# Substitutions in a minibinder against a Gordonia YbaB/EbfC protein

The target is a YbaB/EbfC DNA-binding family protein from Gordonia.

Target sequence: MARAMDELEARAQCQLDALYGVQERIGEVRTVEGSADGCVRVEVDGAGGLVGLRFSPTAPRLGADALATVIVETATRAAHRALSERAVITADFVERFTDLISCTTTQSDPRN

Starting binder sequence: EEEEEELEFVFDDTIGLKEAVRKLKAAIRKFMEENGLSPAEAVAAILRRIAKRNGKSVRVIID

In silico complex, binder last:
């Protein structure tokens, strides 16, 4: 077990590891959405960027109009979910980080 | 990059969503006419071009 000054270094390193862990979780976000008729499937990353698109055998029956609409609507839903998942990861980290700060810096508002 | 993918930017603007649909439709029709592509093949070509501009790749599968 670390001594008193080693404990300060270990604490700082633990906080850094926690930040890297959150960054890793965000980088692992992948969201897949399918259109209601199943003709299109879209995959986006944690930044909402398009990383995959798959057309089913029924997609060629769609004209340019319908295909454009389906792709944009499906990609928008996927991106909203990816950004929401990122927000959940961030909020979870902030909640835990706030608890850590409250344990070490709580002077005026003790937790019960 | 200053020129972002049109599909990615519709999240902040509902009017932007309708505009993105219009732009994608026009691009699909243009690629179909110029290259003799199906609508899905045109989309694949468009998305590959956008991904390349952003230094990324995109997997497009046409069954």
């Amino acid at each position: 077990m670390a001594r008193a000054m080693d404990e300060l270094e270990a604490r700082a390193q633990c906080q850094l590891d926690a930040l890297y862990g959150v960054q890793e979780r965000i980088g692992e976000v992948r969201t897949v959405e399918g259109s209601a008729d199943g003709c299109v499937r879209v995959e986006v990353d944690g930044a909402g960027g398009l990383v995959g698109l798959r057309f089913s055998p029924t997609a060629p029956r769609l004209g340019a109009d319908a295909l454009a609409t389906v792709i944009v609507e499906t990609a928008t839903r996927a991106a909203h979910r990816a950004l929401s998942e990122r927000a959940v990861i961030t909020a979870d980290f902030v909640e835990r980080f706030t608890d850590l700060i409250s344990c070490t810096t709580t002077q005026s508002d003790p937790r019960n | 990059e200053e020129e972002e993918e049109e599909l990615e930017f519709v999240f902040d603007d509902t009017i932007g969503l309708k505009e993105a649909v219009r732009k994608l439709k026009a691009a699909i029709r243009k690629f179909m006419e110029e290259n003799g592509l199906s609508p899905a093949e045109a989309v694949a070509a468009i998305l590959r071009r956008i991904a390349k501009r952003n230094g990324k790749s995109v997997r497009v599968i046409i069954d």

All structures and binding changes described here are computed predictions, not measurements.

## E8Y + A40Y + V43N

E8Y + A40Y + V43N merits a look because it is predicted to impair binding severely. In the starting binder, A40 and V43 of helix 2 rest on target F55, and V43 also meets target L67 and I71; loop residue E8 has no stable partner. The mutant cannot be placed reliably on the target, so its contacts offer no explanation. The starting design remains the running best.

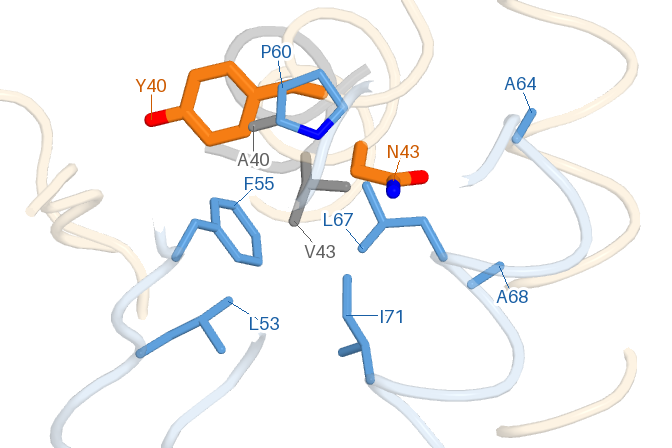
Binder V43N and A40Y near target F55, L67 and I71, with old side chains gray, new ones orange and target residues blue. Only one of the repeated predictions is pictured each time, with dashes for its possible hydrogen bonds; the text follows the consensus of the predictions, so the two can differ.

## K25S

For K25S, the predicted binding verdict is favorable. The lysine, in binder helix 1, forms a salt bridge with target D65, whereas serine hydrogen-bonds to both the side chain and the backbone of that aspartate. A short hydroxyl group may suit this close approach better than a long, flexible cation. K25S is carried forward.

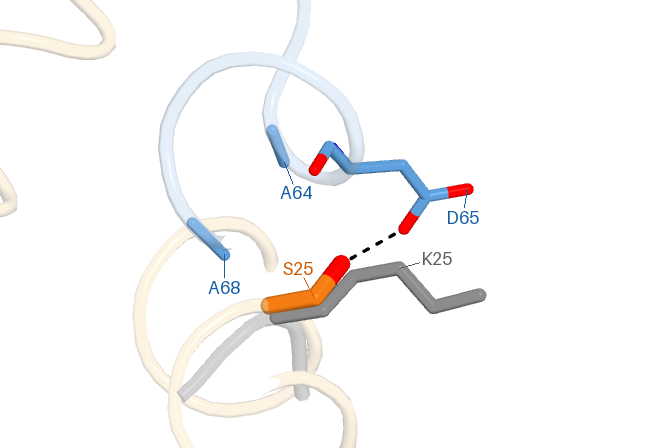
Binder K25S beside target A64, D65 and A68.

## F31E + A40V + V60I

In modelled binding, the F31E + A40V + V60I mutant is improved. Valine at binder position 40 keeps the contact with target F55 and adds A59. Position 60, on the binder strand, touches target F55 before and after, while position 31 in helix 1 has no lasting contact either way. Binder L47 loses target L53. Fuller hydrophobic packing around F55 may account for the gain, but no substitution is tested alone. All three are kept.

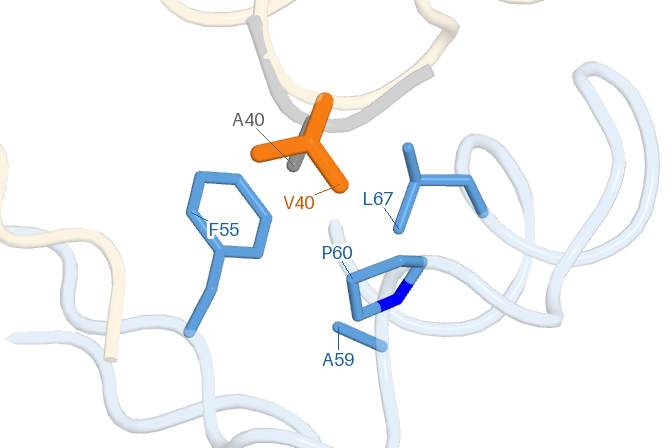
Binder A40V with target F55, A59, P60 and L67.

## L17F

On this prediction, L17F would make binding essentially no different. Leucine in binder helix 1 lies against target T76, and phenylalanine meets V72 and E73 instead. The ring seems to trade one patch of the target helix for another of similar value, and leucine stays.

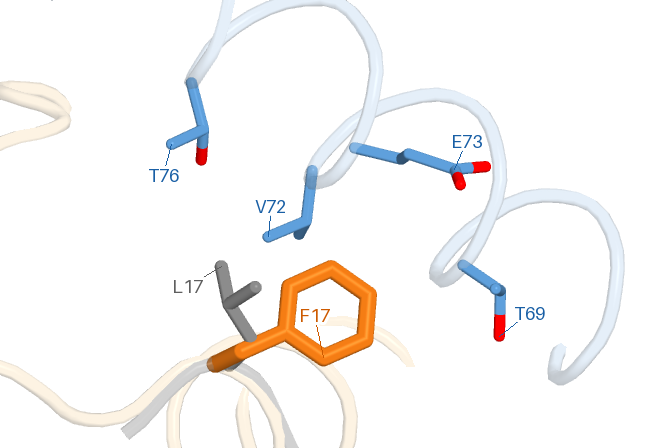
Binder L17F with target T69, V72, E73 and T76.

## I28T + V43Q + I62V

With I28T + V43Q + I62V in place, the target is expected to be engaged less well than by the running best. In helix 1, T28 keeps target A64 but loses A68; Q43 keeps target L67 and I71 but loses F55. Strand position 62 still touches F55. Binder V40, V58 and I60 gain contacts, but these may not repay the cost of placing two polar groups against a nonpolar surface. The set is dropped.

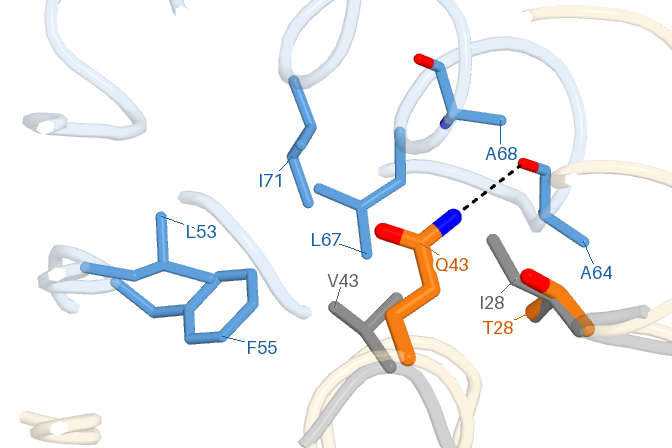
Binder V43Q and I28T with target F55, A64, L67, A68 and I71.

## L17I

L17I is of interest because it leaves predicted binding about where it was. Leucine rests on target T76, whereas the β-branched isoleucine only grazes V72, E73 and T76. This tolerance of looser contact suggests that binder position 17 contributes little to the interface. The running best is unchanged.

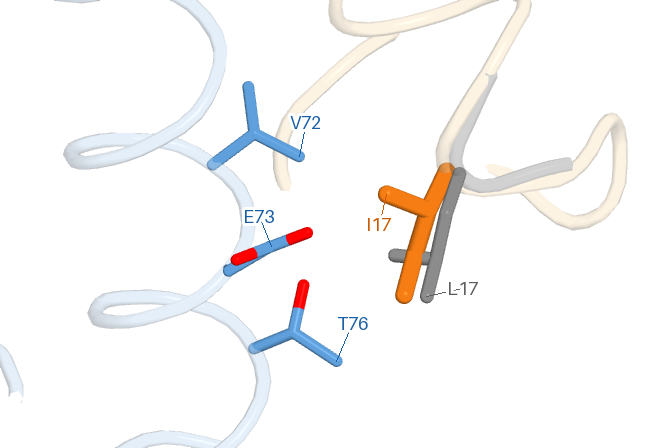
Binder L17I beside target V72, E73 and T76.

## I60E

For I60E, the computed binding verdict is strongly unfavorable. Isoleucine on the binder strand sits against target F55; glutamate gives this up and only brushes target L53. Binder V58 also loses target V51, and binder D63 its salt bridge to target R54, although binder V40 and L47 gain contacts. A carboxylate is probably too costly to strip of water at this hydrophobic site. I60 is retained.

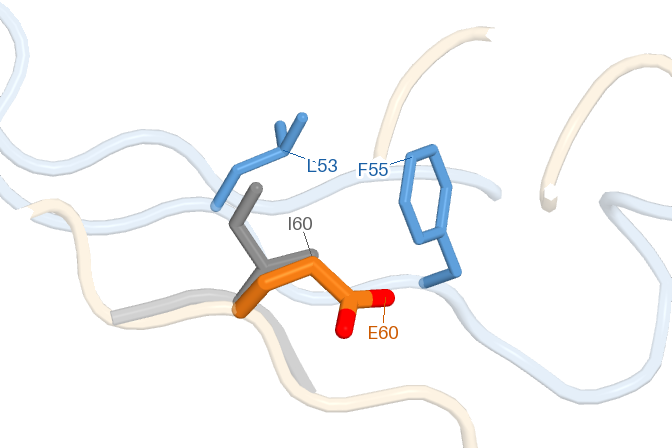
Binder I60E with target L53 and F55.

## I15L + P39S + L47F

In predicted binding, the I15L + P39S + L47F mutant is improved. In helix 2, P39 scarcely reaches target L62 and L67, whereas serine hydrogen-bonds to the L62 backbone. Further along that helix, F47 covers target L53 as well as L50. Loop position 15 still has no stable partner. Binder V40 gains target P60 and binder I60 gains L53, while binder I62 leaves F55. The hydrogen bond and the broader aromatic surface may both help, though their effects cannot be separated. All three substitutions enter the running best.

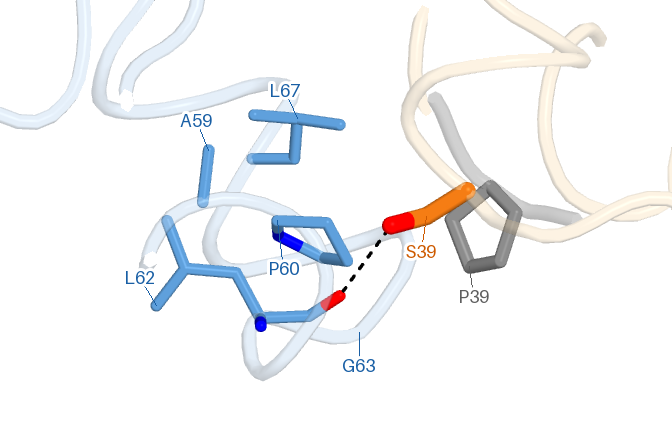
Binder P39S with target A59, P60, L62, G63 and L67.

## V10N + D13R + V58L

As modelled, V10N + D13R + V58L would leave binding much the same. All three lie in binder loops. N10 loses the valine's contact with target G48, position 13 stays unengaged, and the longer L58 adds target G52 to L50 and V51. The loss and gain may cancel, or both may be minor. None is adopted.

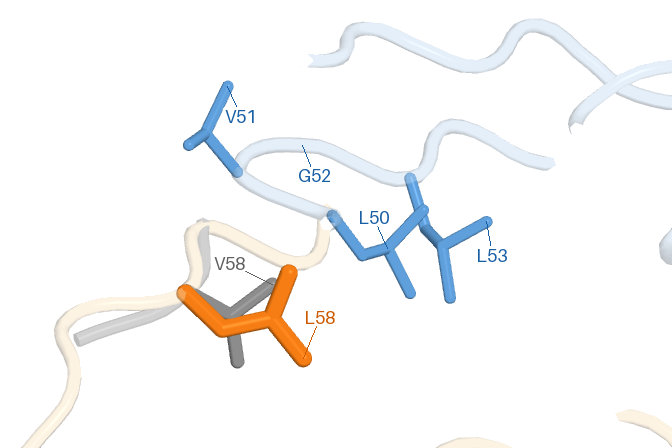
Binder V58L with target L50, V51, G52 and L53.

## F9Y + R59F + I60T

With F9Y + R59F + I60T in place, predicted engagement of the target is far poorer than with the running best. Loop position 9 loses target L50. On the strand, F59 lies across target L50 to L53 but lacks the backbone hydrogen bonds that R59 makes to V51 and L53. T60 forms a backbone bond to L53 in place of packing against L53 and F55. Binder I61 loses its own bond to L53, and binder V58 its packing. The strand pairing appears to slip, and a new salt bridge from binder K56 to target D45 does not rescue it. The mutant is discarded.

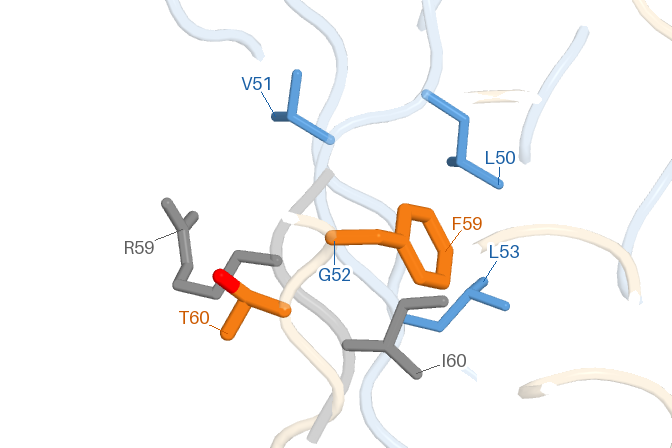
Binder R59F and I60T with target L50, V51, G52 and L53, the old binder superposed on the new pose.

## R29Y + V43N + R59K

R29Y + V43N + R59K deserves attention because it greatly impairs computed binding. Y29 in helix 1 replaces a salt bridge to target D65 with a hydrogen bond and packing against A64 and D65. N43 loses target L67, and K59 loses the backbone bond to target V51. The binder shifts, and its L17, A20 and V21 each lose a contact. Asparagine is plausibly ill suited to the nonpolar site around position 43, but its effect is not isolated. The running best stands.

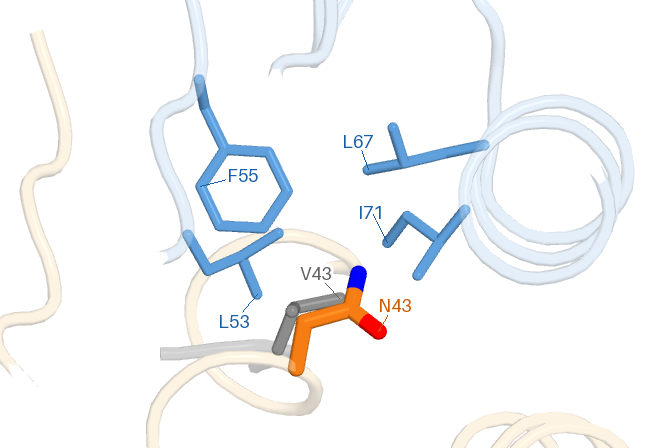
Binder V43N with target L53, F55, L67 and I71.

## L24T + I28F + M32I

For L24T + I28F + M32I, the predicted binding verdict is unfavorable. Along binder helix 1, T24 keeps target A68 but exchanges I71 for V72. F28 spreads beyond target A64 and A68 onto L67 and I71, and I32 makes a faint new contact with A64. Binder L17 replaces A20 against target V72, and binder I60 loses target L53. The ring may crowd the helices, or threonine may fill the leucine's space poorly. These substitutions are not kept.

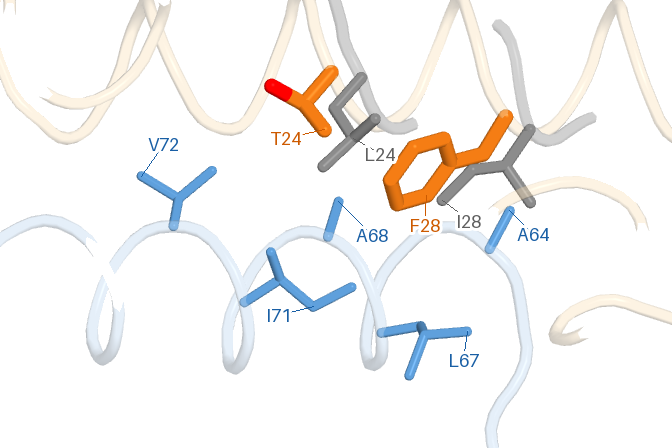
Binder I28F and L24T with target A64, L67, A68, I71 and V72.

## V43A

In computed binding, the V43A mutant is essentially unchanged. Alanine only skims target F55, L67 and I71, against which valine packs, but binder F47 now reaches I71 and may compensate. Since a smaller side chain is tolerated, any harm from asparagine or glutamine here more likely reflects polarity or shape than lost packing. Valine stays.

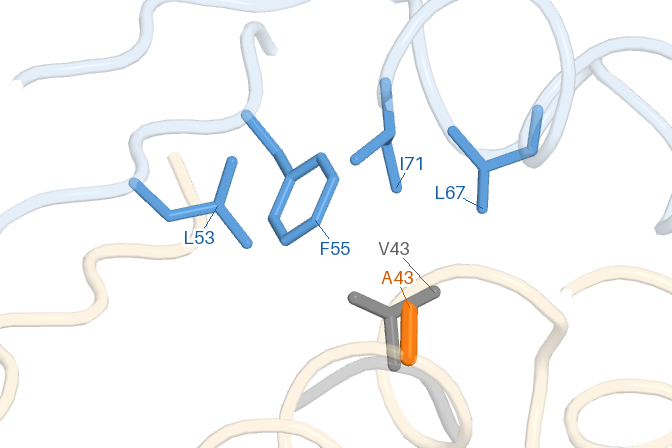
Binder V43A with target L53, F55, L67 and I71.

## I60K

On this prediction, I60K would make binding much weaker. Isoleucine covers target L53 and F55, while lysine keeps only a glancing contact with L53. Backbone bonds from binder R59 to target V51 and from binder I61 to target L53 disappear, as does the contact of binder V58 with V51. Both charges fare badly at position 60, suggesting that hydrophobic packing here supports the neighboring strand contacts. I60 is again retained.

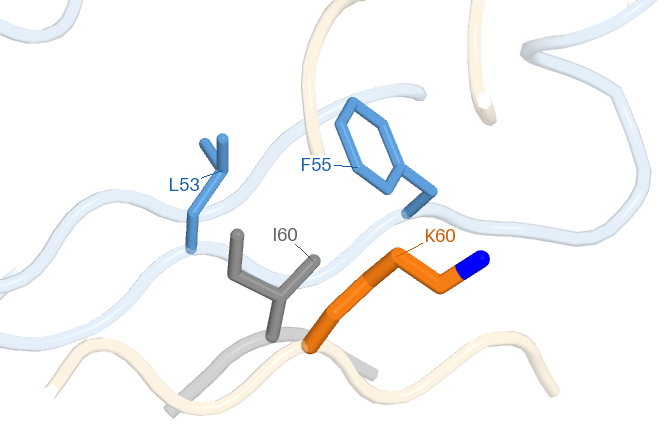
Binder I60K beside target L53 and F55.

## D12A + R29K + S39V

With D12A + R29K + S39V in place, the target is predicted to be engaged about as well as by the running best. Loop position 12 has no stable contact in either form, and K29 preserves the salt bridge to target D65 while adding A64. V39 gives up the hydrogen bond to target L62 for contact with P60, A64 and L67, possibly an even exchange. Binder I62 regains target F55 as binder I60 loses L53. The set is not adopted.

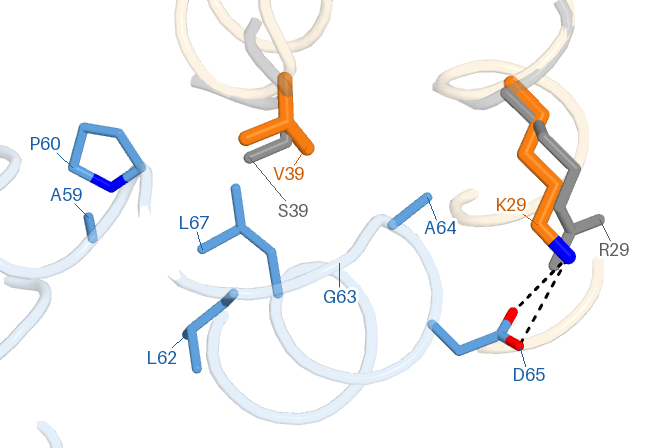
Binder S39V and R29K with target P60, L62, A64, D65 and L67.

## V21L

V21L is worth noting because it is expected to impair binding. Both side chains reach from binder helix 1 to target A68, T69 and V72, so their own contacts do not explain the decline. Binder A20 loses V72 as L17 gains it, hinting that the larger residue disturbs a close fit. Valine is kept.

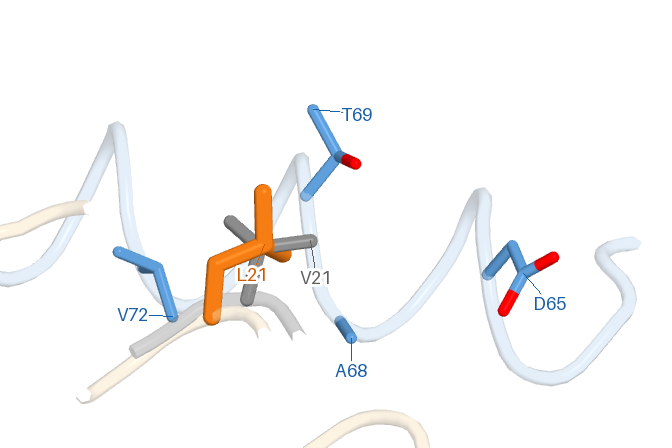
Binder V21L with target D65, A68, T69 and V72.

## The resulting design

The best design overall carries I15L + K25S + F31E + P39S + A40V + L47F + V60I and is predicted to bind far better than the start.

Final binder sequence: EEEEEELEFVFDDTLGLKEAVRKLSAAIRKEMEENGLSSVEAVAAIFRRIAKRNGKSVRIIID

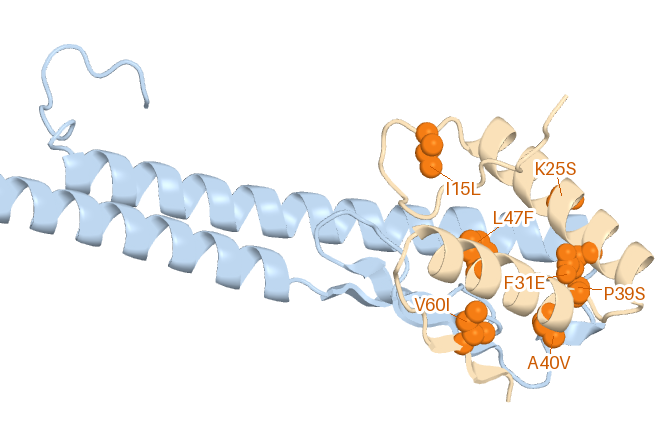
The final complex, with the target pale blue, the binder pale orange and side chains that differ from the start as orange spheres.

## What the predictions favor

The predictions favor a binder strand whose positions 59 and 61 pair with the backbone of target V51, L53 and F55, extended by a salt bridge from binder D63 to target R54. The clearest side-chain preference is for a hydrophobic residue such as isoleucine at binder position 60; both glutamate and lysine are heavily penalized.

Against the target helix, the favored binder presents aliphatic V21, L24 and I28, with valine preferred to leucine at 21. Target D65 is best met by serine rather than lysine at binder position 25, alongside a positive residue at 29. In helix 2, a small nonpolar residue at 43 faces target F55, L67 and I71. Binder S39, V40 and F47 extend this face, although each improves the prediction only as part of a group.

The modelled results argue against charge at position 60, extra bulk at 21 and changes that disturb the strand pairing. Less certainly, because the evidence comes from combined substitutions, they also disfavor polar side chains at 24, 28 and 43.